Biochemist: This site on the sulfur carrier protein ThiS, from Formicincola oecophyllae, mixes leucines and aromatic rings with glutamates and a lysine. How does a nanobody cover the greasy parts while accommodating the charges?

The target is: MPQRAETAPEAGGGHFILNGERYALPLGKAPLSLAQVLEALSVEPYQVATAHNGQFIPQGARKARMVRAGDRVEVIAPMQGG

The starting nanobody, numbered sequentially rather than by an antibody scheme, is: QVQLQESGGGLVQAGGSLRLSCAASGSIKRLGDMDWDRQAPGKQRELVATISRSGDTDYADSVKGRFTISRDNAKNTVYLQMNSLKPEDTAVYYCNALALTRSNSIADYWGQGTQVTVSS

Modelled complex:
Amino acid sequence: MPQRAETAPEAGGGHFILNGERYALPLGKAPLSLAQVLEALSVEPYQVATAHNGQFIPQGARKARMVRAGDRVEVIAPMQGG
Amino acid sequence: QVQLQESGGGLVQAGGSLRLSCAASGSIKRLGDMDWDRQAPGKQRELVATISRSGDTDYADSVKGRFTISRDNAKNTVYLQMNSLKPEDTAVYYCNALALTRSNSIADYWGQGTQVTVSS
């Protein structure tokens, strides 16, 4: 089955911004949910408020909210604990 | 940037046990949730077991009571202890992990799979 490369922008893929820092989304990987992003960053989900592209996203909606290249995420946490 | 390598598969008689391991390597800052999936010939891949970074687990009904998932965060490794194996457990078993790299890259990664064959 022939296929078109969907190419892409680029190696290194895209980036999203979380609290002002850039995070890479490797080329060719499926988008991550906001819940997965918080998990990878070791964020306690019930101790934070989150916004995605200027919209508040409550904890229960984070699994359905996908983070893509160019997005902005804000996470407000009172303390960064391990 | 992150590679997952499964091991521990093989041929075993029904009623026997196997322990699968999946080691993650690369420039890893943190591993999040880790899963075992399996795919039997002609069937869709199914989730078998999952474990969170804090150790919370969940299992497919078909394996509850027989399989145990565990992890060693210091070794970036997840395990699947499979007891009381049945021919229906024959499949390729795949490991999946969410990873944050030291260059601030976040993605899900999959291993290449390890074959488990349970003979009657």
């Amino acid at each position: 089955m022939p296929q078109r490369a969907e190419t892409a922008p680029e190696a290194g893929g895209g980036h999203f911004i979380l609290n002002g820092e850039r995070y890479a989304l490797p080329l060719g990987k499926a988008p991550l949910s906001l819940a997965q992003v918080l998990e990878a960053l070791s964020v306690e989900p019930y101790q934070v408020a989150t916004a995605h592209n200027g919209q508040f996203i409550p904890q229960g909606a984070r699994k359905a909210r996908m983070v893509r290249a160019g997005d902005r995420v804000e996470v407000i946490a009172p303390m960064q604990g391990g | 940037q992150v590679q997952l390598q499964e091991s521990g598969g093989g041929l075993v008689q029904a009623g026997g046990s196997l322990r699968l391991s999946c080691a993650a390597s690369g420039s890893i800052k943190r591993l999040g949730d880790m899963d075992w999936d399996r795919q039997a010939p002609g069937k869709q891949r199914e989730l078998v077991a999952t474990i969170s970074r804090s150790g919370d687990t969940d299992y497919a009904d078909s394996v509850k009571g027989r399989f145990t998932i565990s992890r060693d965060n210091a070794k970036n490794t997840v395990y699947l202890q499979m007891n009381s194996l049945k021919p229906e457990d024959t499949a390729v078993y795949y490991c999946n992990a969410l990873a944050l790299t030291r260059s601030n890259s976040i993605a899900d990664y999959w291993g290449q799979g390890t074959q488990v064959t349970v003979s009657s």

Structural biologist: All structures and binding outcomes here are computed, not measured. Initially, the binder's CDR3 loop lays L98, L100 and I106 on a patch including target Y23, L32, A40 and L41. Binder N104 and I106 also make backbone hydrogen bonds with target A24. Each step mutates the template, meaning the best binder so far.

Biochemist: What does A107Q do to affinity for the target?

Structural biologist: It sharply reduces predicted affinity. This CDR3 alanine rests against target P26 and K29, whereas the glutamine variant has no reliable pose. The longer side chain probably lacks room.

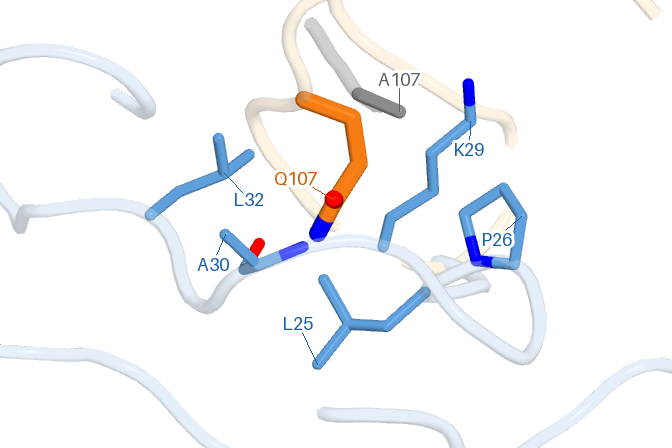
A107Q near target P26, K29 and L32, with the old side chain gray, the new one orange and target residues blue. Here and below, any dashes link polar atoms that lie close in one sampled model; the text follows the consensus of the predictions, so the two can differ.

Biochemist: How do you rate R53Y+D108W?

Structural biologist: Very harmful to predicted binding. R53 in CDR2 grazes target E39 and S42, and D108 in CDR3 makes a backbone hydrogen bond to target K29. With both aromatics the binder cannot be placed confidently, and neither mutation can be blamed alone.

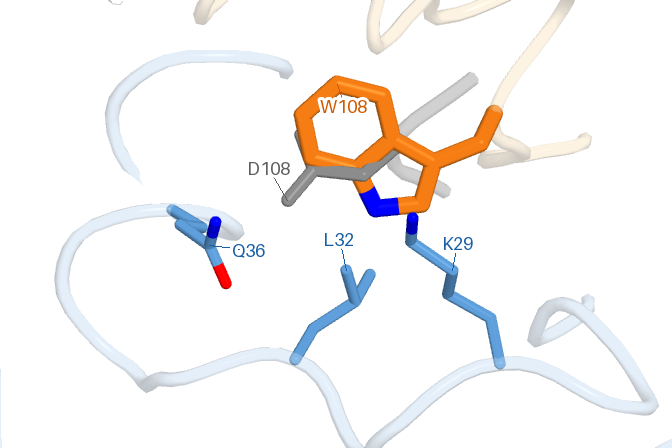
D108W beside target K29, L32 and Q36.

Biochemist: After R53H, does binding go down?

Structural biologist: No, it is predicted to go up, and R53H enters the template. Arginine brushes target E39 and S42, while histidine brushes only E39. Those faint contacts do not explain the gain.

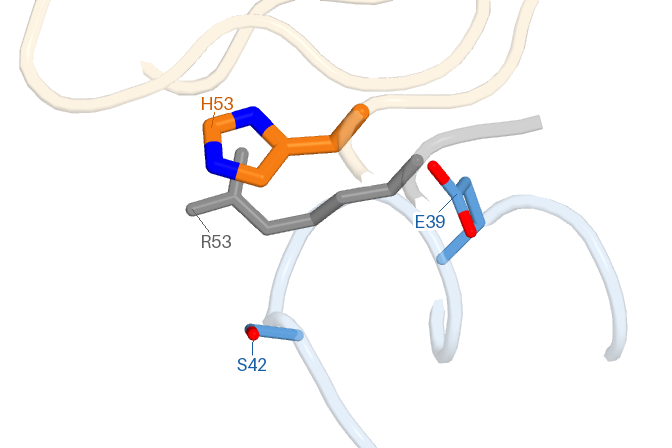
R53H with target E39 and S42.

Biochemist: With S105N, would the complex be more or less stable?

Structural biologist: Much less stable, by prediction. This CDR3 serine only skims target A24 and P26, yet asparagine leaves no dependable pose. The loop may need a small residue beside its backbone hydrogen bonds.

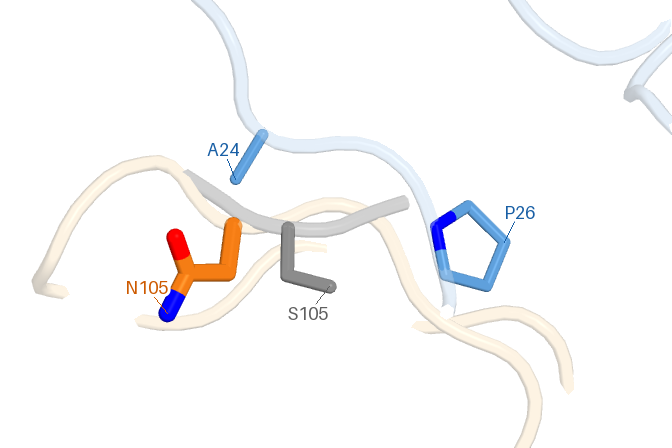
S105N with target A24 and P26.

Biochemist: How does Y109H affect affinity?

Structural biologist: It reduces computed affinity. The CDR3 tyrosine lies against target K29, which histidine hardly reaches. Target E39 also loses a backbone hydrogen bond with binder D33 and packing with binder L98. The larger ring probably supports lysine's hydrocarbon stem better.

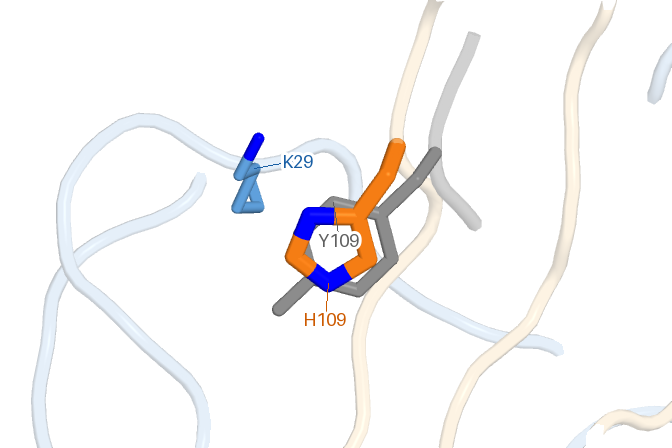
Y109H beside target K29.

Biochemist: What is your rating of I106V+Y109Q?

Structural biologist: Very harmful, the predictions say. I106 nestles among target F16, Y23, L32, A40 and L41, and Y109 meets target K29, but the variant has no credible placement. Both mutations remove nonpolar surface, though their effects cannot be separated.

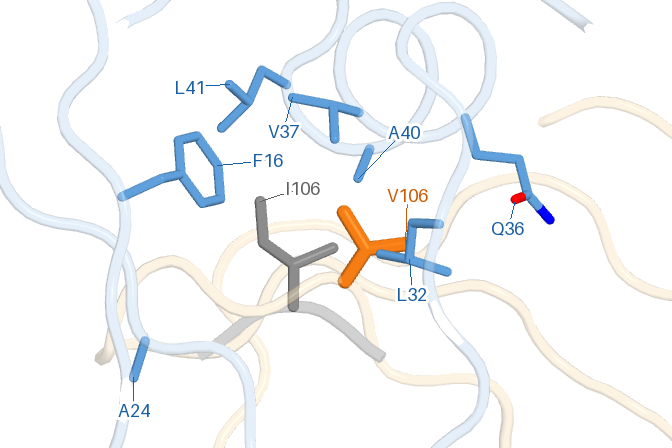
I106V overlaid on the template's pose, with target F16, L32, A40 and L41.

Biochemist: Does binding fall after G32N+S52N?

Structural biologist: Yes, predicted binding falls. Both original residues lightly touch target E39. In CDR1, N32 now packs against target E39 and A40 and hydrogen-bonds to the A40 backbone, while N52 in CDR2 makes no lasting contact. Binder R30 and D33 lose their hydrogen bonds to E39, which may outweigh the new contacts.

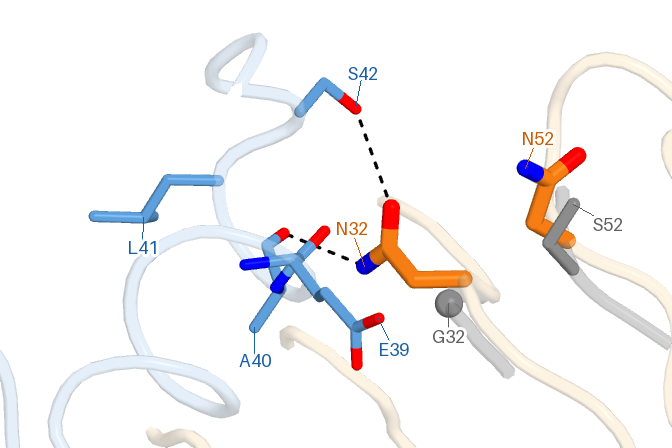
G32N+S52N near target E39, A40, L41 and S42.

Biochemist: Would I106G make the complex more or less stable?

Structural biologist: Far less stable in the model, with no trustworthy pose. Glycine removes the side chain that fills the target's hydrophobic patch, and may loosen the backbone that pairs with target A24.

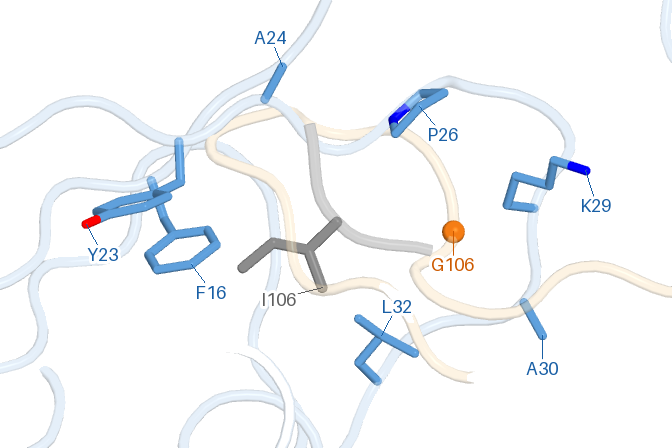
I106G overlaid on the template's pose, with target F16, Y23, A24 and L32.

Biochemist: What happens to affinity with L98M?

Structural biologist: Predicted affinity drops steeply. Leucine fits against target L32, Q36, E39 and A40, while methionine leaves the binding mode uncertain. Both are hydrophobic, so leucine's branched shape probably matters.

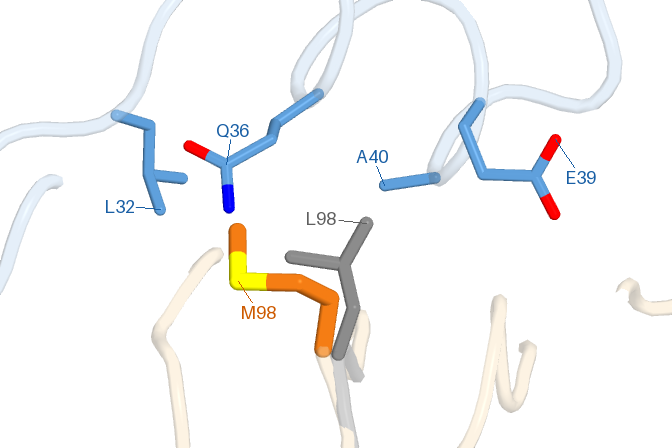
L98M overlaid on the template's pose, with target L32, Q36, E39 and A40.

Biochemist: How would you judge L100F?

Structural biologist: Most likely very harmful to binding, as modelled. Leucine contacts target Y23 and L41, and no convincing pose emerges with phenylalanine. A rigid ring may be too bulky there.

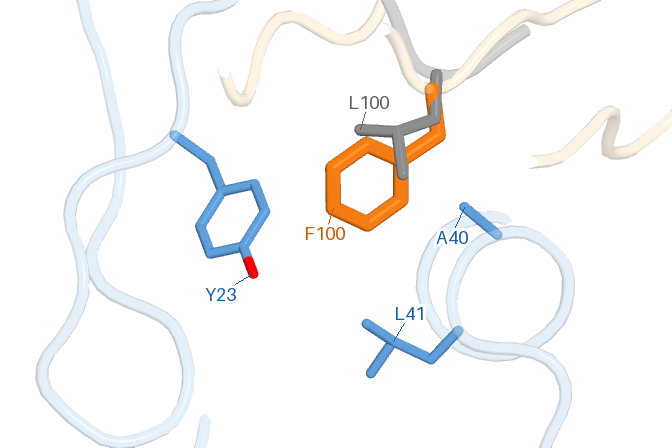
L100F with target Y23, A40 and L41.

Biochemist: After Y109L, does binding decrease?

Structural biologist: Yes, it is expected to decrease. Leucine fails to keep tyrosine's contact with target K29, and the pose shifts. Binder D108 gains a salt bridge to K29, but binder R30 and D33 lose hydrogen bonds to target E39, and binder L98 leaves target L32. As with histidine, tyrosine's broad ring seems to be missed.

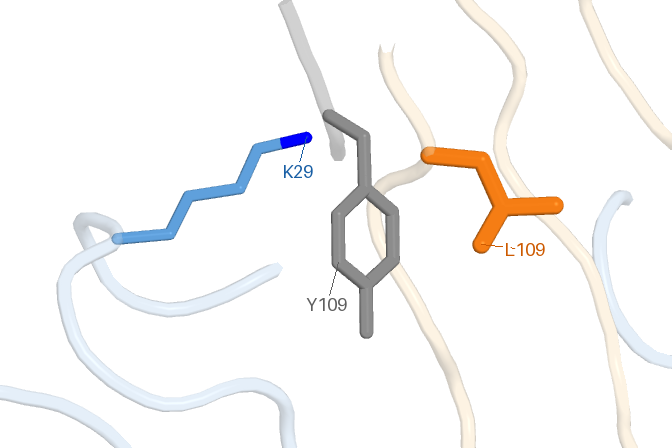
Y109L beside target K29.

Biochemist: Is the complex more or less stable with N104Y+I106L?

Structural biologist: Much less stable, as computed. Both original residues touch target Y23 and pair with the target A24 backbone, whereas the variant cannot be placed reliably. Leucine's different branching or tyrosine's bulk could be responsible.

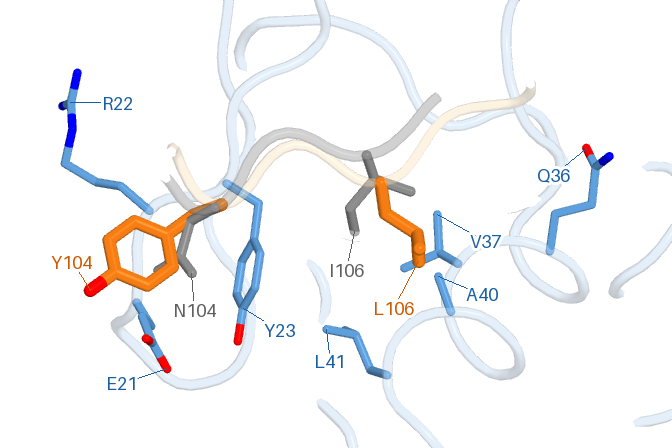
N104Y+I106L overlaid on the template's pose, with target E21, Y23, A40 and L41.

Biochemist: What does N104L do to affinity?

Structural biologist: It raises predicted affinity, so N104L joins R53H in the template. Leucine keeps the contact with target Y23 and the backbone bond to A24, and adds packing against target E21. A nonpolar side chain plausibly suits the ring and glutamate's methylene groups. The pose also shifts: binder H53 gains a hydrogen bond to target E39 as binder R30 loses one, and binder L100 and I106 come off target L41. The gain may therefore not be purely local.

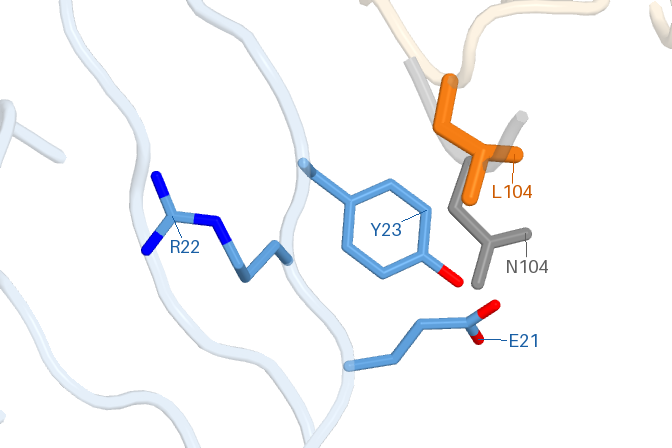
N104L with target E21, R22 and Y23.

Biochemist: How does A107P rate?

Structural biologist: Very harmful, by prediction. Alanine's fit against target P26 and K29 gives way to an unresolved binding mode. Proline adds bulk and restricts the backbone, either of which could distort the loop.

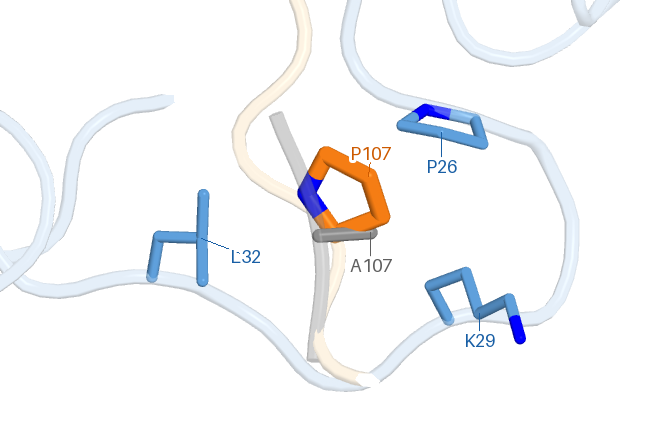
A107P overlaid on the template's pose, with target P26, K29 and L32.

Biochemist: Does I106N send binding down?

Structural biologist: Yes, predicted binding goes far down. Isoleucine in this template sits against target Y23, L32 and A40, and asparagine yields no reliable pose. Like glycine, a polar amide probably cannot supply the hydrophobic packing needed here.

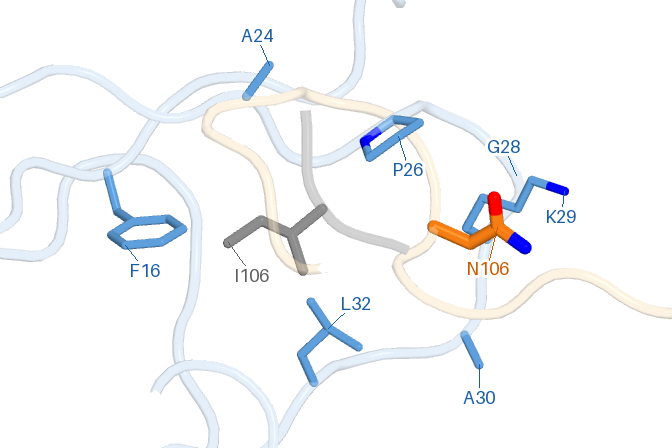
I106N overlaid on the template's pose, with target F16, A24, P26 and L32.

Biochemist: Would D108L leave the complex more or less stable?

Structural biologist: Far less stable in the prediction. Aspartate now hydrogen-bonds to target Q36, which leucine's side chain cannot do. Leucine leans on target K29 instead, the pose shifts, and binder H53 loses hydrogen bonds to target E39 and E44. Aspartate may help orient the whole binder.

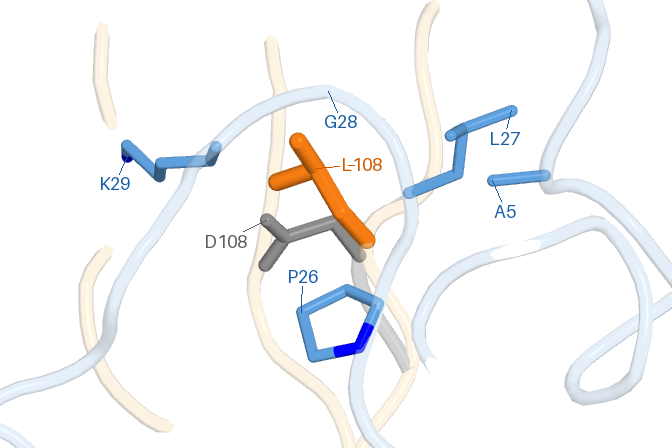
D108L, with the template overlaid on the new pose, near target P26, L27, G28 and K29.

Biochemist: What is the effect of D33F+Y59N on affinity?

Structural biologist: The pair raises predicted affinity, and both mutations enter the template. D33 in CDR1 holds a negative charge close to target E39. Phenylalanine removes that charge, keeps the packing and backbone hydrogen bond with E39, and adds contact with target Q36. Relief of repulsion is a plausible reason. Position 59 in CDR2 has no persistent target contact before or after, but neither mutation is tested alone, so credit stays with the pair.

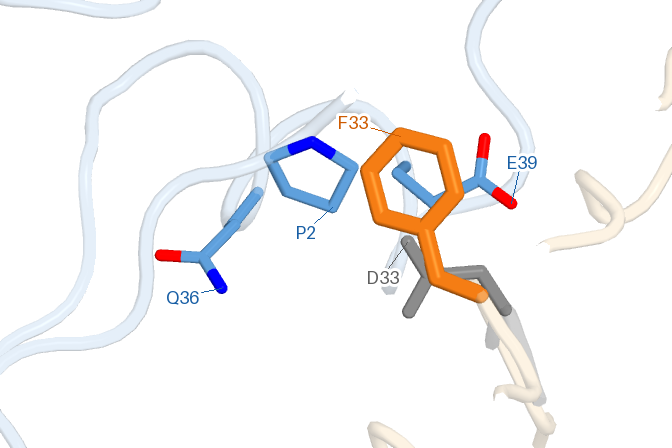
D33F with target P2, Q36 and E39.

Biochemist: How do you rate A107S?

Structural biologist: Very harmful to modelled binding. Serine still touches target P26 and K29, but binder S105 loses its packing against target A24 and P26, and binder Y109 loses K29. Even an added hydroxyl seems to disturb the loop, consistent with the results for glutamine and proline.

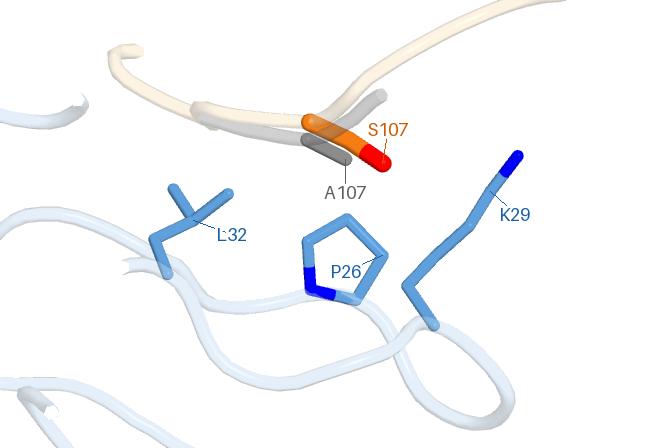
A107S with target P26, K29 and L32.

Biochemist: Which design comes out best overall?

Structural biologist: The one carrying D33F+R53H+Y59N+N104L. It is predicted to bind far better than the start, with a confidently modelled interface.

Its sequence is: QVQLQESGGGLVQAGGSLRLSCAASGSIKRLGFMDWDRQAPGKQRELVATISHSGDTDNADSVKGRFTISRDNAKNTVYLQMNSLKPEDTAVYYCNALALTRSLSIADYWGQGTQVTVSS

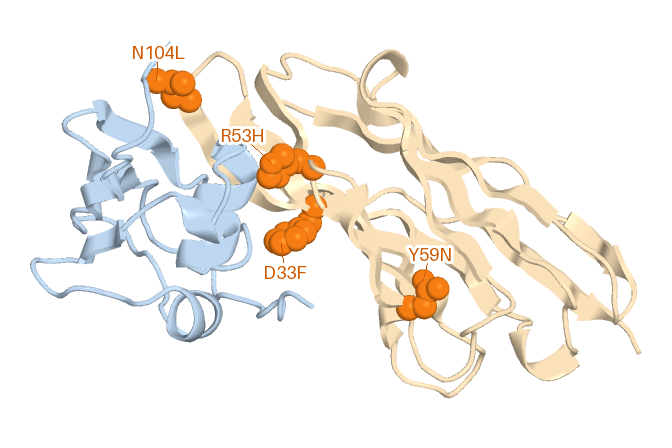
The whole final complex, with the target pale blue, the binder pale orange and side chains that differ from the start as orange spheres.

Biochemist: So what does this target want from a binder?

Structural biologist: The predictions favor a closely fitted aliphatic CDR3. Binder L98, L100 and I106 cover the patch around target Y23, L32 and A40, while binder L104 reaches target E21 and Y23. The backbones of L104 and I106 pair with target A24. Small S105 and A107 suit the surface at target P26, Y109 supports target K29, and aspartate is preferred to leucine at binder position 108. Near target E39, the favored binder has H53 and an uncharged F33, the latter assessed only together with N59.

The predictions argue against enlarging binder positions 105 or 107, stripping hydrophobic bulk from 106, or trading Y109 for histidine or leucine. They also disfavor methionine at 98 and phenylalanine at 100, which suggests that this patch needs a matching shape as well as a greasy surface.